Redesigning a nanobody against a CHAD domain protein

The site on this CHAD domain-containing protein from Bacillales poses a mixed chemical problem. Its helices and an adjoining loop present greasy side chains among lysines, arginines and acidic residues, so a binder has to cover nonpolar surface without stranding the charges beside it. All structures and binding effects here are computed, and none comes from a measurement.

Target sequence: MENLTAEEKQQSVEAFKSIIRKSEKALSHMKTDAPQTRLLEKRMKAARIGAETLLARWEGRELDVCKTDLIEAKKELASLLLTLPSFLKRSKEGSGQRTYIMRRIEAIKVAVFYLDDLIEKIE

Starting nanobody: QVQLVESGGGLVQAGGSLRLSCAASGFFVLFYNMHWYRQAPGKEREWVAAITFTGGTTHYADSVKGRFTISRDNAKNTVYLQMNSLKPEDTAVYYCNVDRRFRVRGGSDYWGQGTQVTVSS

A model of the two together, with the target as the first chain:
């Protein structure tokens, strides 16, 4: 996890930005009190926390997020890791879609690892 | 702690320019929609400008379009408001804000203390 190249770090940030962007666009078309809206808001919040955890670790900066929110973000990101491999299996080898999915999986794995470490250090 | 610290306000003659800064800590502006608001004495706080996370798209209140420019420097974790062709009507305390819908903390953590802009005729 600590052996990422600068390019791998940037790819991880772009993967999270893509998740956030897609979620924000979808939310702009949804009713504010619908159950589906709350689920997508949780995903977007988790993606932001995951991405910020990466940058905080890599840049040596403080991130002000309470322990409860870190735990929930990890849970939401771990849930994505359960579903993304099936999409990868269905994608064409060597395709841009496959590369896109792999980058998401790798970014989320790094974020979950850093979240675990951060949660353990917070009392 | 989440903090937003505005600076760059002052006294300026009508037609002049000022650049406001909003330095953020405790979160990364790169992943959020950021806003400027203003509040003149005896008036309600009024939205001025936004810069979106997605593509850095900017939006402005009609009263400031063509005169004000919002921008950000993600490396410095800072948002700017360039104010040109200032008018006495622009006199207000200017506040930086992060979109609270997607933040885990409320209250003053979403707003700075503000910076006073005074435009004399």
């Amino acid at each position: 996890m600590e052996n990422l190249t600068a390019e791998e770090k940037q790819q991880s940030v772009e993967a999270f930005k893509s998740i956030i962007r897609k979620s924000e666009k979808a939310l702009s078309h949804m009713k504010t009190d619908a159950p589906q809206t709350r689920l997508l808001e949780k995903r977007m919040k988790a993606a932001r926390i995951g991405a910020e955890t990466l940058l905080a670790r890599w840049e040596g900066r403080e991130l002000d997020v309470c322990k409860t929110d870190l735990i929930e973000a990890k849970k939401e990101l771990a849930s994505l890791l359960l579903t993304l491999p099936s999409f990868l299996k269905r994608s064409k080898e060597g395709s841009g879609q496959r590369t896109y999915i792999m980058r998401r999986i790798e970014a989320i794995k790094v974020a979950v690892f850093y979240l675990d470490d951060l949660i353990e250090k917070i009392e | 702690q989440v903090q937003l610290v505005e600076s760059g306000g002052g006294l300026v003659q009508a037609g002049g320019s000022l650049r406001l800064s909003c330095a953020a800590s405790g979160f990364f502006v790169l992943f959020y929609n950021m806003h400027w608001y203003r509040q003149a004495p005896g008036k309600e706080r009024e939205w001025v400008a936004a810069i979106t996370f997605t593509g850095g798209t900017t939006h402005y209140a009609d009263s400031v379009k063509g005169r004000f420019t919002i921008s950000r420097d993600n490396a410095k974790n800072t948002v700017y408001l360039q104010m040109n062709s200032l008018k006495p009507e622009d006199t207000a305390v200017y506040y930086c804000n992060v979109d609270r819908r997607f933040r885990v903390r409320g209250g003053s953590d979403y707003w700075g203390q503000g910076t006073q802009v005074t435009v004399s005729s």

Residues are numbered sequentially along each chain, without an antibody numbering scheme. Every replacement is in the nanobody, and the residues it touches are the target's. Each design is compared with the parent sequence, meaning the best one so far.

1. Phe28 to Pro in CDR1 comes with Arg105 to Ser in CDR3. Phe28 lies against the target's Glu52, Leu55, Ala56, Arg61 and Leu63, with a backbone hydrogen bond to Glu52, while Arg105 has no lasting contact. Introducing the pair is predicted to lower binding sharply, and no reliable pose emerges. Proline lacks both the broad ring and a backbone NH, which makes it the likelier culprit.

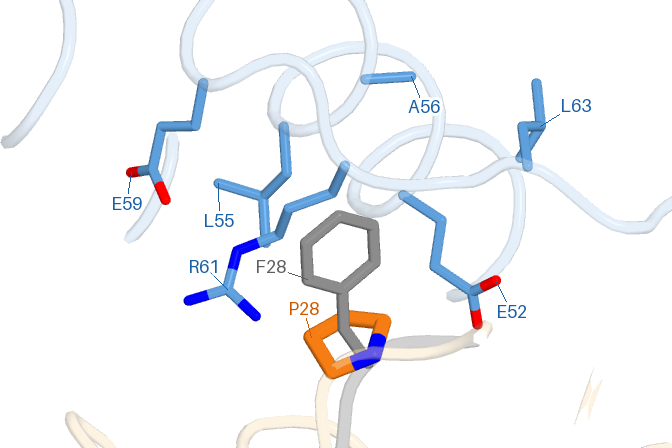
Phe28 to Pro near the target's Glu52, Leu55, Arg61 and Leu63, with the old side chain gray, the new one orange and target residues blue. Throughout, dashed lines are the polar contacts of just the one model drawn; the text follows the consensus of the predictions, so the two can differ.

2. Tyr32 to Thr in CDR1 is paired with Phe102 to Tyr in CDR3. Tyr32 rests on Arg48 and Glu52 and hydrogen-bonds to the latter; Phe102 sits against Leu27, Met44 and Arg48. The combination is computed to be unfavorable for binding. The pose shifts, Thr32 only grazes Arg48, and the nanobody's Phe31 loses its backbone hydrogen bond to that arginine. Tyr102 gains hydrogen bonds to Glu24 and Arg48, apparently too little to compensate.

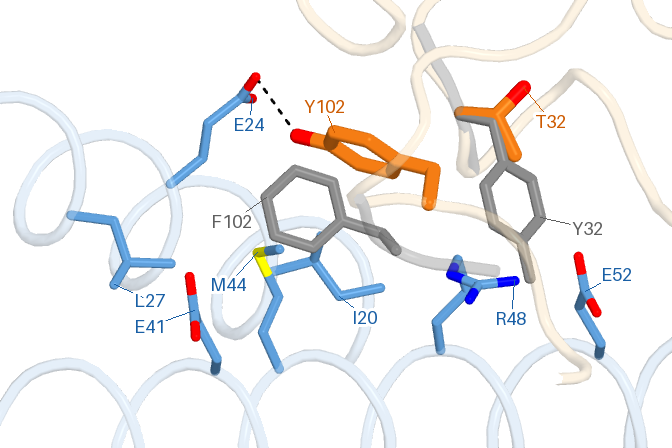
Tyr32 to Thr and Phe102 to Tyr, with the target's Glu24, Leu27, Met44, Arg48 and Glu52.

3. Gly56 to Asp in CDR2 accompanies Val104 to Ser in CDR3. Neither original residue holds a steady contact. In the model, this design binds more strongly than the parent sequence, and it takes over that role. The new side chains make no steady contact either, so the interface does not explain the gain.

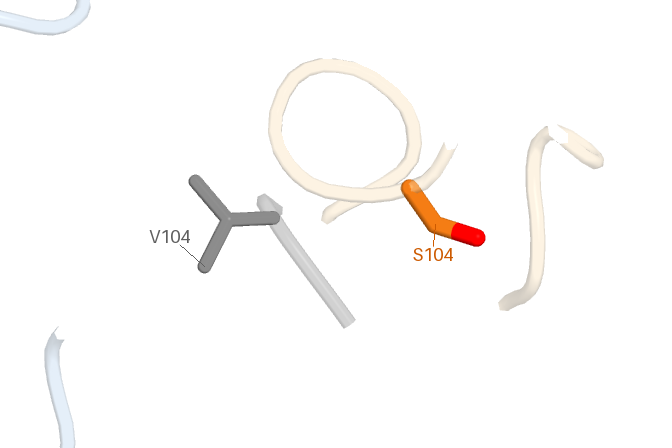
Val104 to Ser, with the old binder laid onto the new pose and no target residue close enough to draw.

4. Next come Asp56 to Asn and, in CDR3, Arg100 to Ser, each removing a charge that has no regular partner on the target. The modelled result looks like an improvement, and both replacements are carried forward. Neither new residue engages the target consistently, but the nanobody's Ser104 now hydrogen-bonds to the target's Asp69. An indirect adjustment of CDR3 is one possible reason.

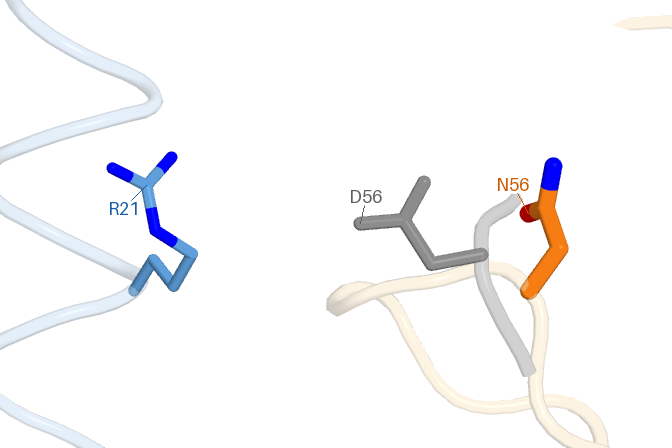
Asp56 to Asn, shown with the target's Arg21.

5. Phe102 to Leu and Arg103 to Asn alter neighbors in CDR3. In the current parent sequence, Phe102 no longer has a steady contact, whereas Arg103 forms a salt bridge with Glu52, hydrogen-bonds to the Asp64 backbone and leans on Val65. Predicted affinity falls steeply. Leu102 reaches Met44, but Asn103 keeps none of the arginine's interactions, probably because it is short and neutral. The nanobody's Arg101 also leaves Met44, and its Ser104 lets go of Asp69.

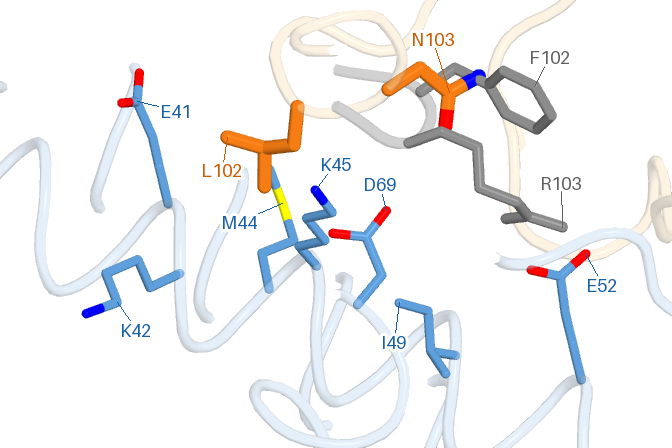
Phe102 to Leu and Arg103 to Asn, with the target's Met44, Lys45, Glu52 and Asp69.

6. Thr52 to Ile, in the nanobody's CDR2, is combined with Phe102 to Leu. Neither old side chain is in steady contact with the target. This design is expected to bind far worse and is dropped. Ile52 finds no partner, Leu102 just brushes Lys45, and the nanobody's Arg101 again comes off Met44. These changes hardly explain so large a loss; either position may help shape its loop.

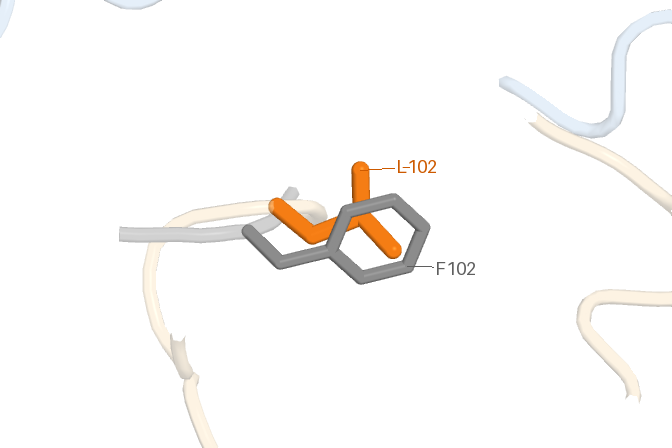
Phe102 to Leu, with no target residue near enough to be drawn.

7. Thr52 to Ile now joins Arg103 to Asn, changing a threonine without steady contacts and the arginine that reaches Glu52, Asp64 and Val65. These replacements are predicted to weaken binding greatly. Asn103 again loses those contacts, while the backbone of the nanobody's Gln1 gains a hydrogen bond to Asp64. Every pairing of Ile52, Leu102 and Asn103 fares badly, so no single one accounts for all the losses.

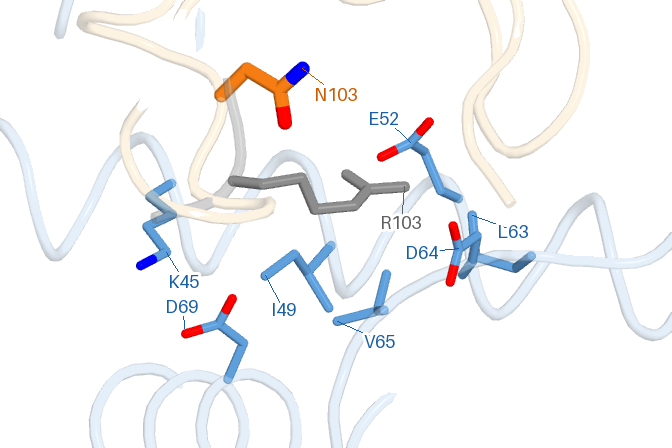
Arg103 to Asn, with the target's Glu52, Asp64, Val65 and Asp69.

8. Phe27 to Ile in CDR1 comes with Asp99 to Phe in CDR3. Phe27 only skims Glu52 and Leu63; Asp99 makes a salt bridge with Arg48 but also sits near the like charge of Glu24. The pair is strongly unfavorable for predicted binding. Ile27 grazes Glu52, Phe99 has no steady contact, and the nanobody's Gly26 loses its hydrogen bond to Asp64. Relieving the repulsion seems not to repay the lost salt bridge and the disturbance to CDR1.

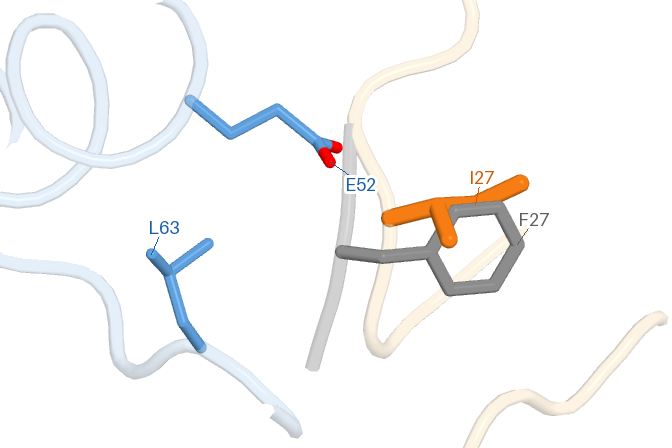
Phe27 to Ile beside the target's Glu52 and Leu63.

9. Gly26 to Ala and Phe31 to Val both fall in CDR1. Gly26 makes a backbone-to-backbone hydrogen bond with Asp64. Phe31 nestles among Val13, Lys17, Ile20, Ala51, Glu52 and Leu55, its backbone bonded to Arg48. This design is computed to bind much more weakly than the parent sequence. Ala26 loses the bond to Asp64. Val31 keeps the Arg48 bond and touches Ile20 and Glu52, but it seems too small for this hydrophobic patch, even with the nanobody's Leu30 settling onto Lys17 and Leu55.

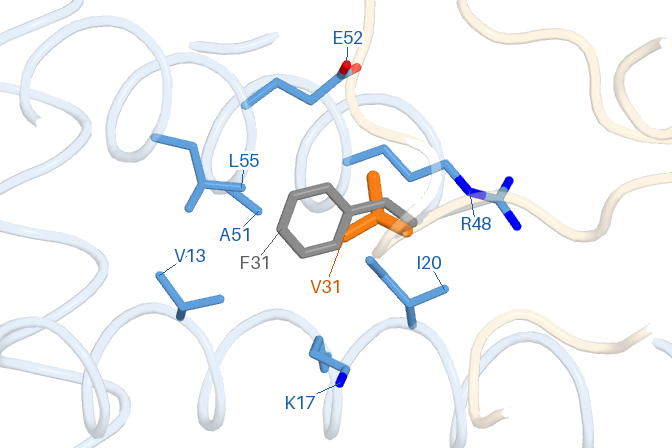
Phe31 to Val among the target's Val13, Lys17, Ile20, Ala51 and Leu55.

10. Phe28 to His is tried with Phe53 to Tyr in CDR2. Phe28 covers the surface around Leu55 and Leu63, and Phe53 lies on Lys17, Ile20 and Arg21. The prediction looks like a long step backward, with no dependable pose to inspect. Both replacements keep a ring but add polarity, which may be costly against leucine, isoleucine and the hydrocarbon stems of charged residues.

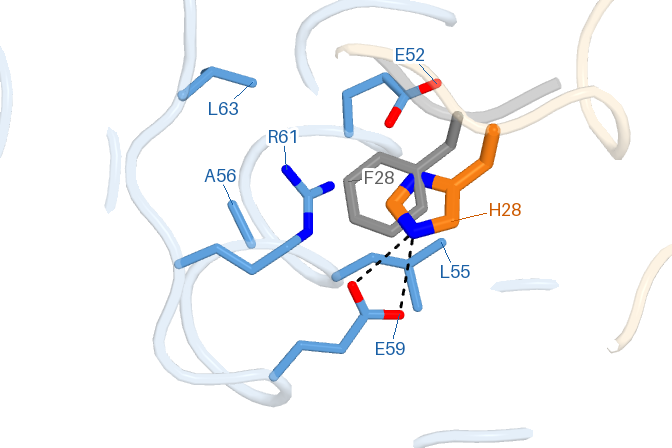
Phe28 to His, with the target's Glu52, Leu55, Ala56, Arg61 and Leu63.

11. Phe27 to Met and Tyr32 to Phe change a ring in light contact with Glu52 and Leu63 and the tyrosine that lies on Arg48 and bonds to Glu52. Predicted affinity goes down. Met27 remains peripheral, and Phe32 preserves the packing but cannot make the hydrogen bond. That points to a role for the hydroxyl, although the methionine may contribute and the CDR3 contacts also rearrange.

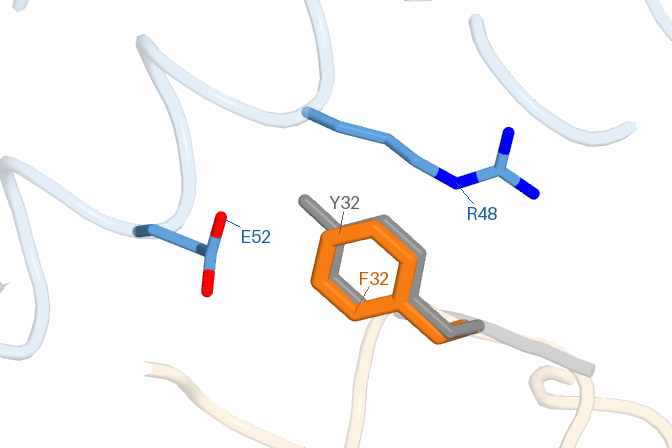
Tyr32 to Phe against the target's Arg48 and Glu52.

12. Leu30 to Gln in CDR1 is paired with Thr57 to Glu in CDR2. Leu30 makes only glancing contact with Val13, Lys17 and Leu55, and Thr57 has no steady partner. This design is expected to bind better and becomes the parent sequence. Gln30 lies against Lys17 and Leu55 and hydrogen-bonds to the lysine, as suits a side chain with a nonpolar stem and an amide tip. Glu57 makes no steady contact, so the glutamine is the more visible explanation, though it is never tested alone.

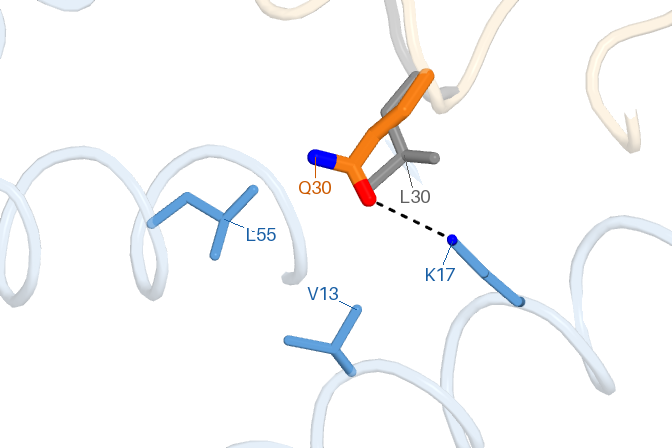
Leu30 to Gln, with the target's Val13, Lys17 and Leu55.

13. Phe27 to Lys and Arg103 to Gln replace the ring that skims Glu52 and Leu63 and the arginine that engages Glu52, Asp64 and Val65. Introducing them is predicted to reduce binding severely, and the complex cannot be placed with confidence. Glutamine is longer than asparagine but equally unable to form a salt bridge, consistent with a need for charge at 103. Lys27 may add its own penalty.

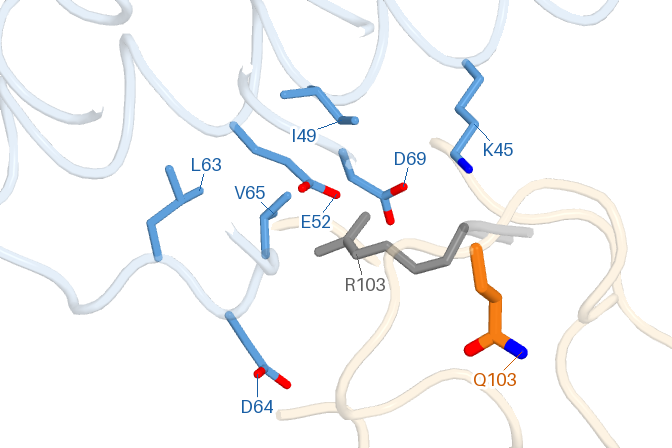
Arg103 to Gln, with the target's Glu52, Asp64, Val65 and Asp69.

14. Phe28 to Ile and Tyr32 to Arg exchange CDR1 rings that both touch Glu52, one beside Leu55 and the other beside Arg48. The pair is computed to be highly unfavorable and yields no trustworthy pose. Isoleucine is hydrophobic but may not cover what a flat ring does, and Arg32 would bring positive charge close to the target's Arg48.

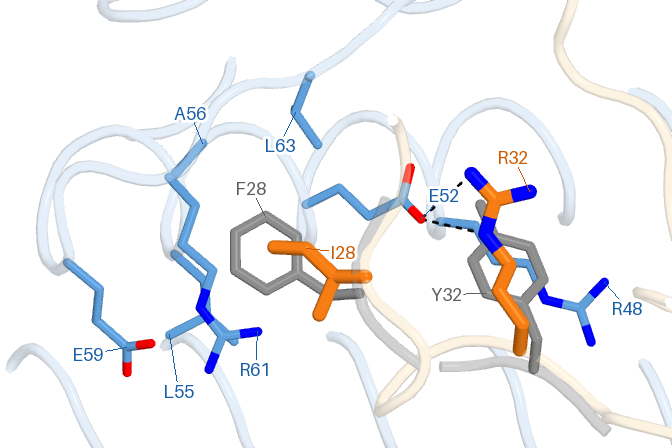
Phe28 to Ile and Tyr32 to Arg, with the target's Arg48, Glu52, Leu55 and Leu63.

15. Gly26 to Trp comes with Tyr32 to Asp, affecting the glycine bonded to Asp64 and the tyrosine on Arg48 and Glu52. The modelled design binds far more weakly than the parent sequence, and its pose is uncertain. Tryptophan could crowd the close backbone approach to the target's loop, while aspartate gives up the ring and could repel Glu52.

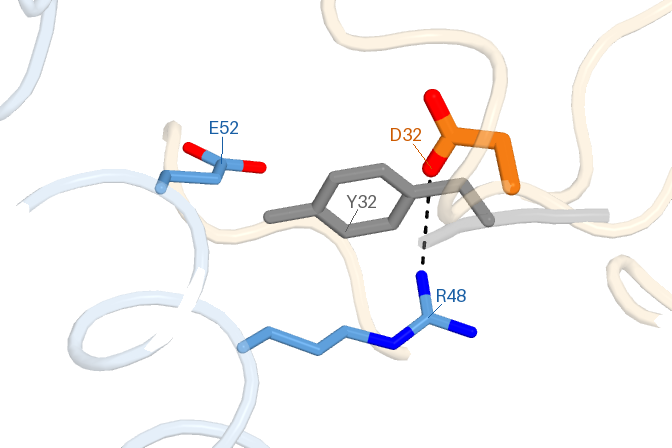
Tyr32 to Asp near the target's Arg48 and Glu52.

16. Phe31 to Gln and Phe53 to Arg replace rings that share Lys17 and Ile20, with Phe53 also touching Arg21. By prediction this is a major setback, and no convincing pose is found. Ile20 would probably lose its nonpolar cover, and Arg53 would face the like charges of Lys17 and Arg21.

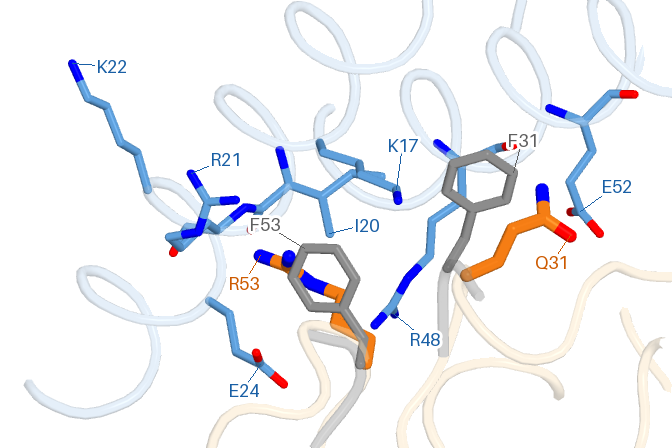
Phe31 to Gln and Phe53 to Arg, laid onto the earlier design's pose, with the target's Lys17, Ile20 and Arg21.

The best overall is design 12, which has a confidently modelled interface and is predicted to bind far better than the starting nanobody. It carries Leu30 to Gln, Gly56 to Asn, Thr57 to Glu, Arg100 to Ser and Val104 to Ser.

Final nanobody: QVQLVESGGGLVQAGGSLRLSCAASGFFVQFYNMHWYRQAPGKEREWVAAITFTGNETHYADSVKGRFTISRDNAKNTVYLQMNSLKPEDTAVYYCNVDSRFRSRGGSDYWGQGTQVTVSS

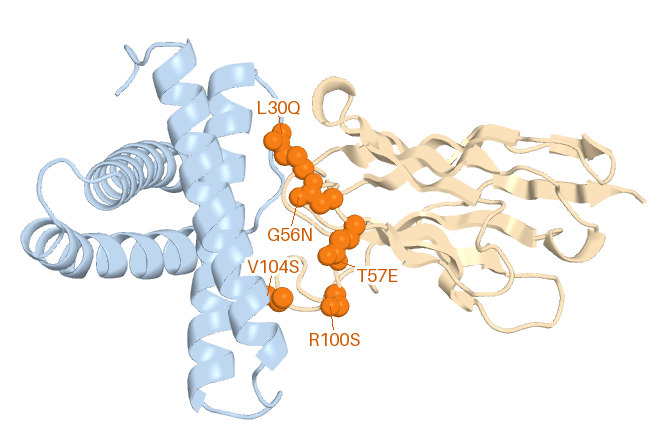
The whole final complex, with the target pale blue, the nanobody pale orange and side chains that differ from the start as orange spheres.

Since replacements come in pairs, individual preferences remain inferences. The predictions favor an aromatic core on the nanobody: Phe28 over the target's Leu55 and Leu63, Phe31 among Val13, Ile20 and Ala51, Phe53 against Lys17 and Arg21, and Tyr32 on Arg48 with its hydroxyl available to Glu52. They also favor glycine at 26, where the backbone meets the target's Asp64.

Around that core, the models favor polar side chains with matching partners. The nanobody's Arg103 pairs with Glu52, Asp99 with Arg48, and Arg101 with Glu41 while lying across Leu27 and Met44. Its Gln30, Asn33 and Ser104 hydrogen-bond to Lys17, Glu24 and Lys45 respectively in the final pose. The predicted gains all come from changing positions with little or no prior contact, though the losses with Phe27, Thr52 and Phe102 replaced show that such positions are not automatically safe. The predictions argue most against shrinking the core rings or making them polar, adding bulk at 26, and neutralizing Arg103 or Asp99.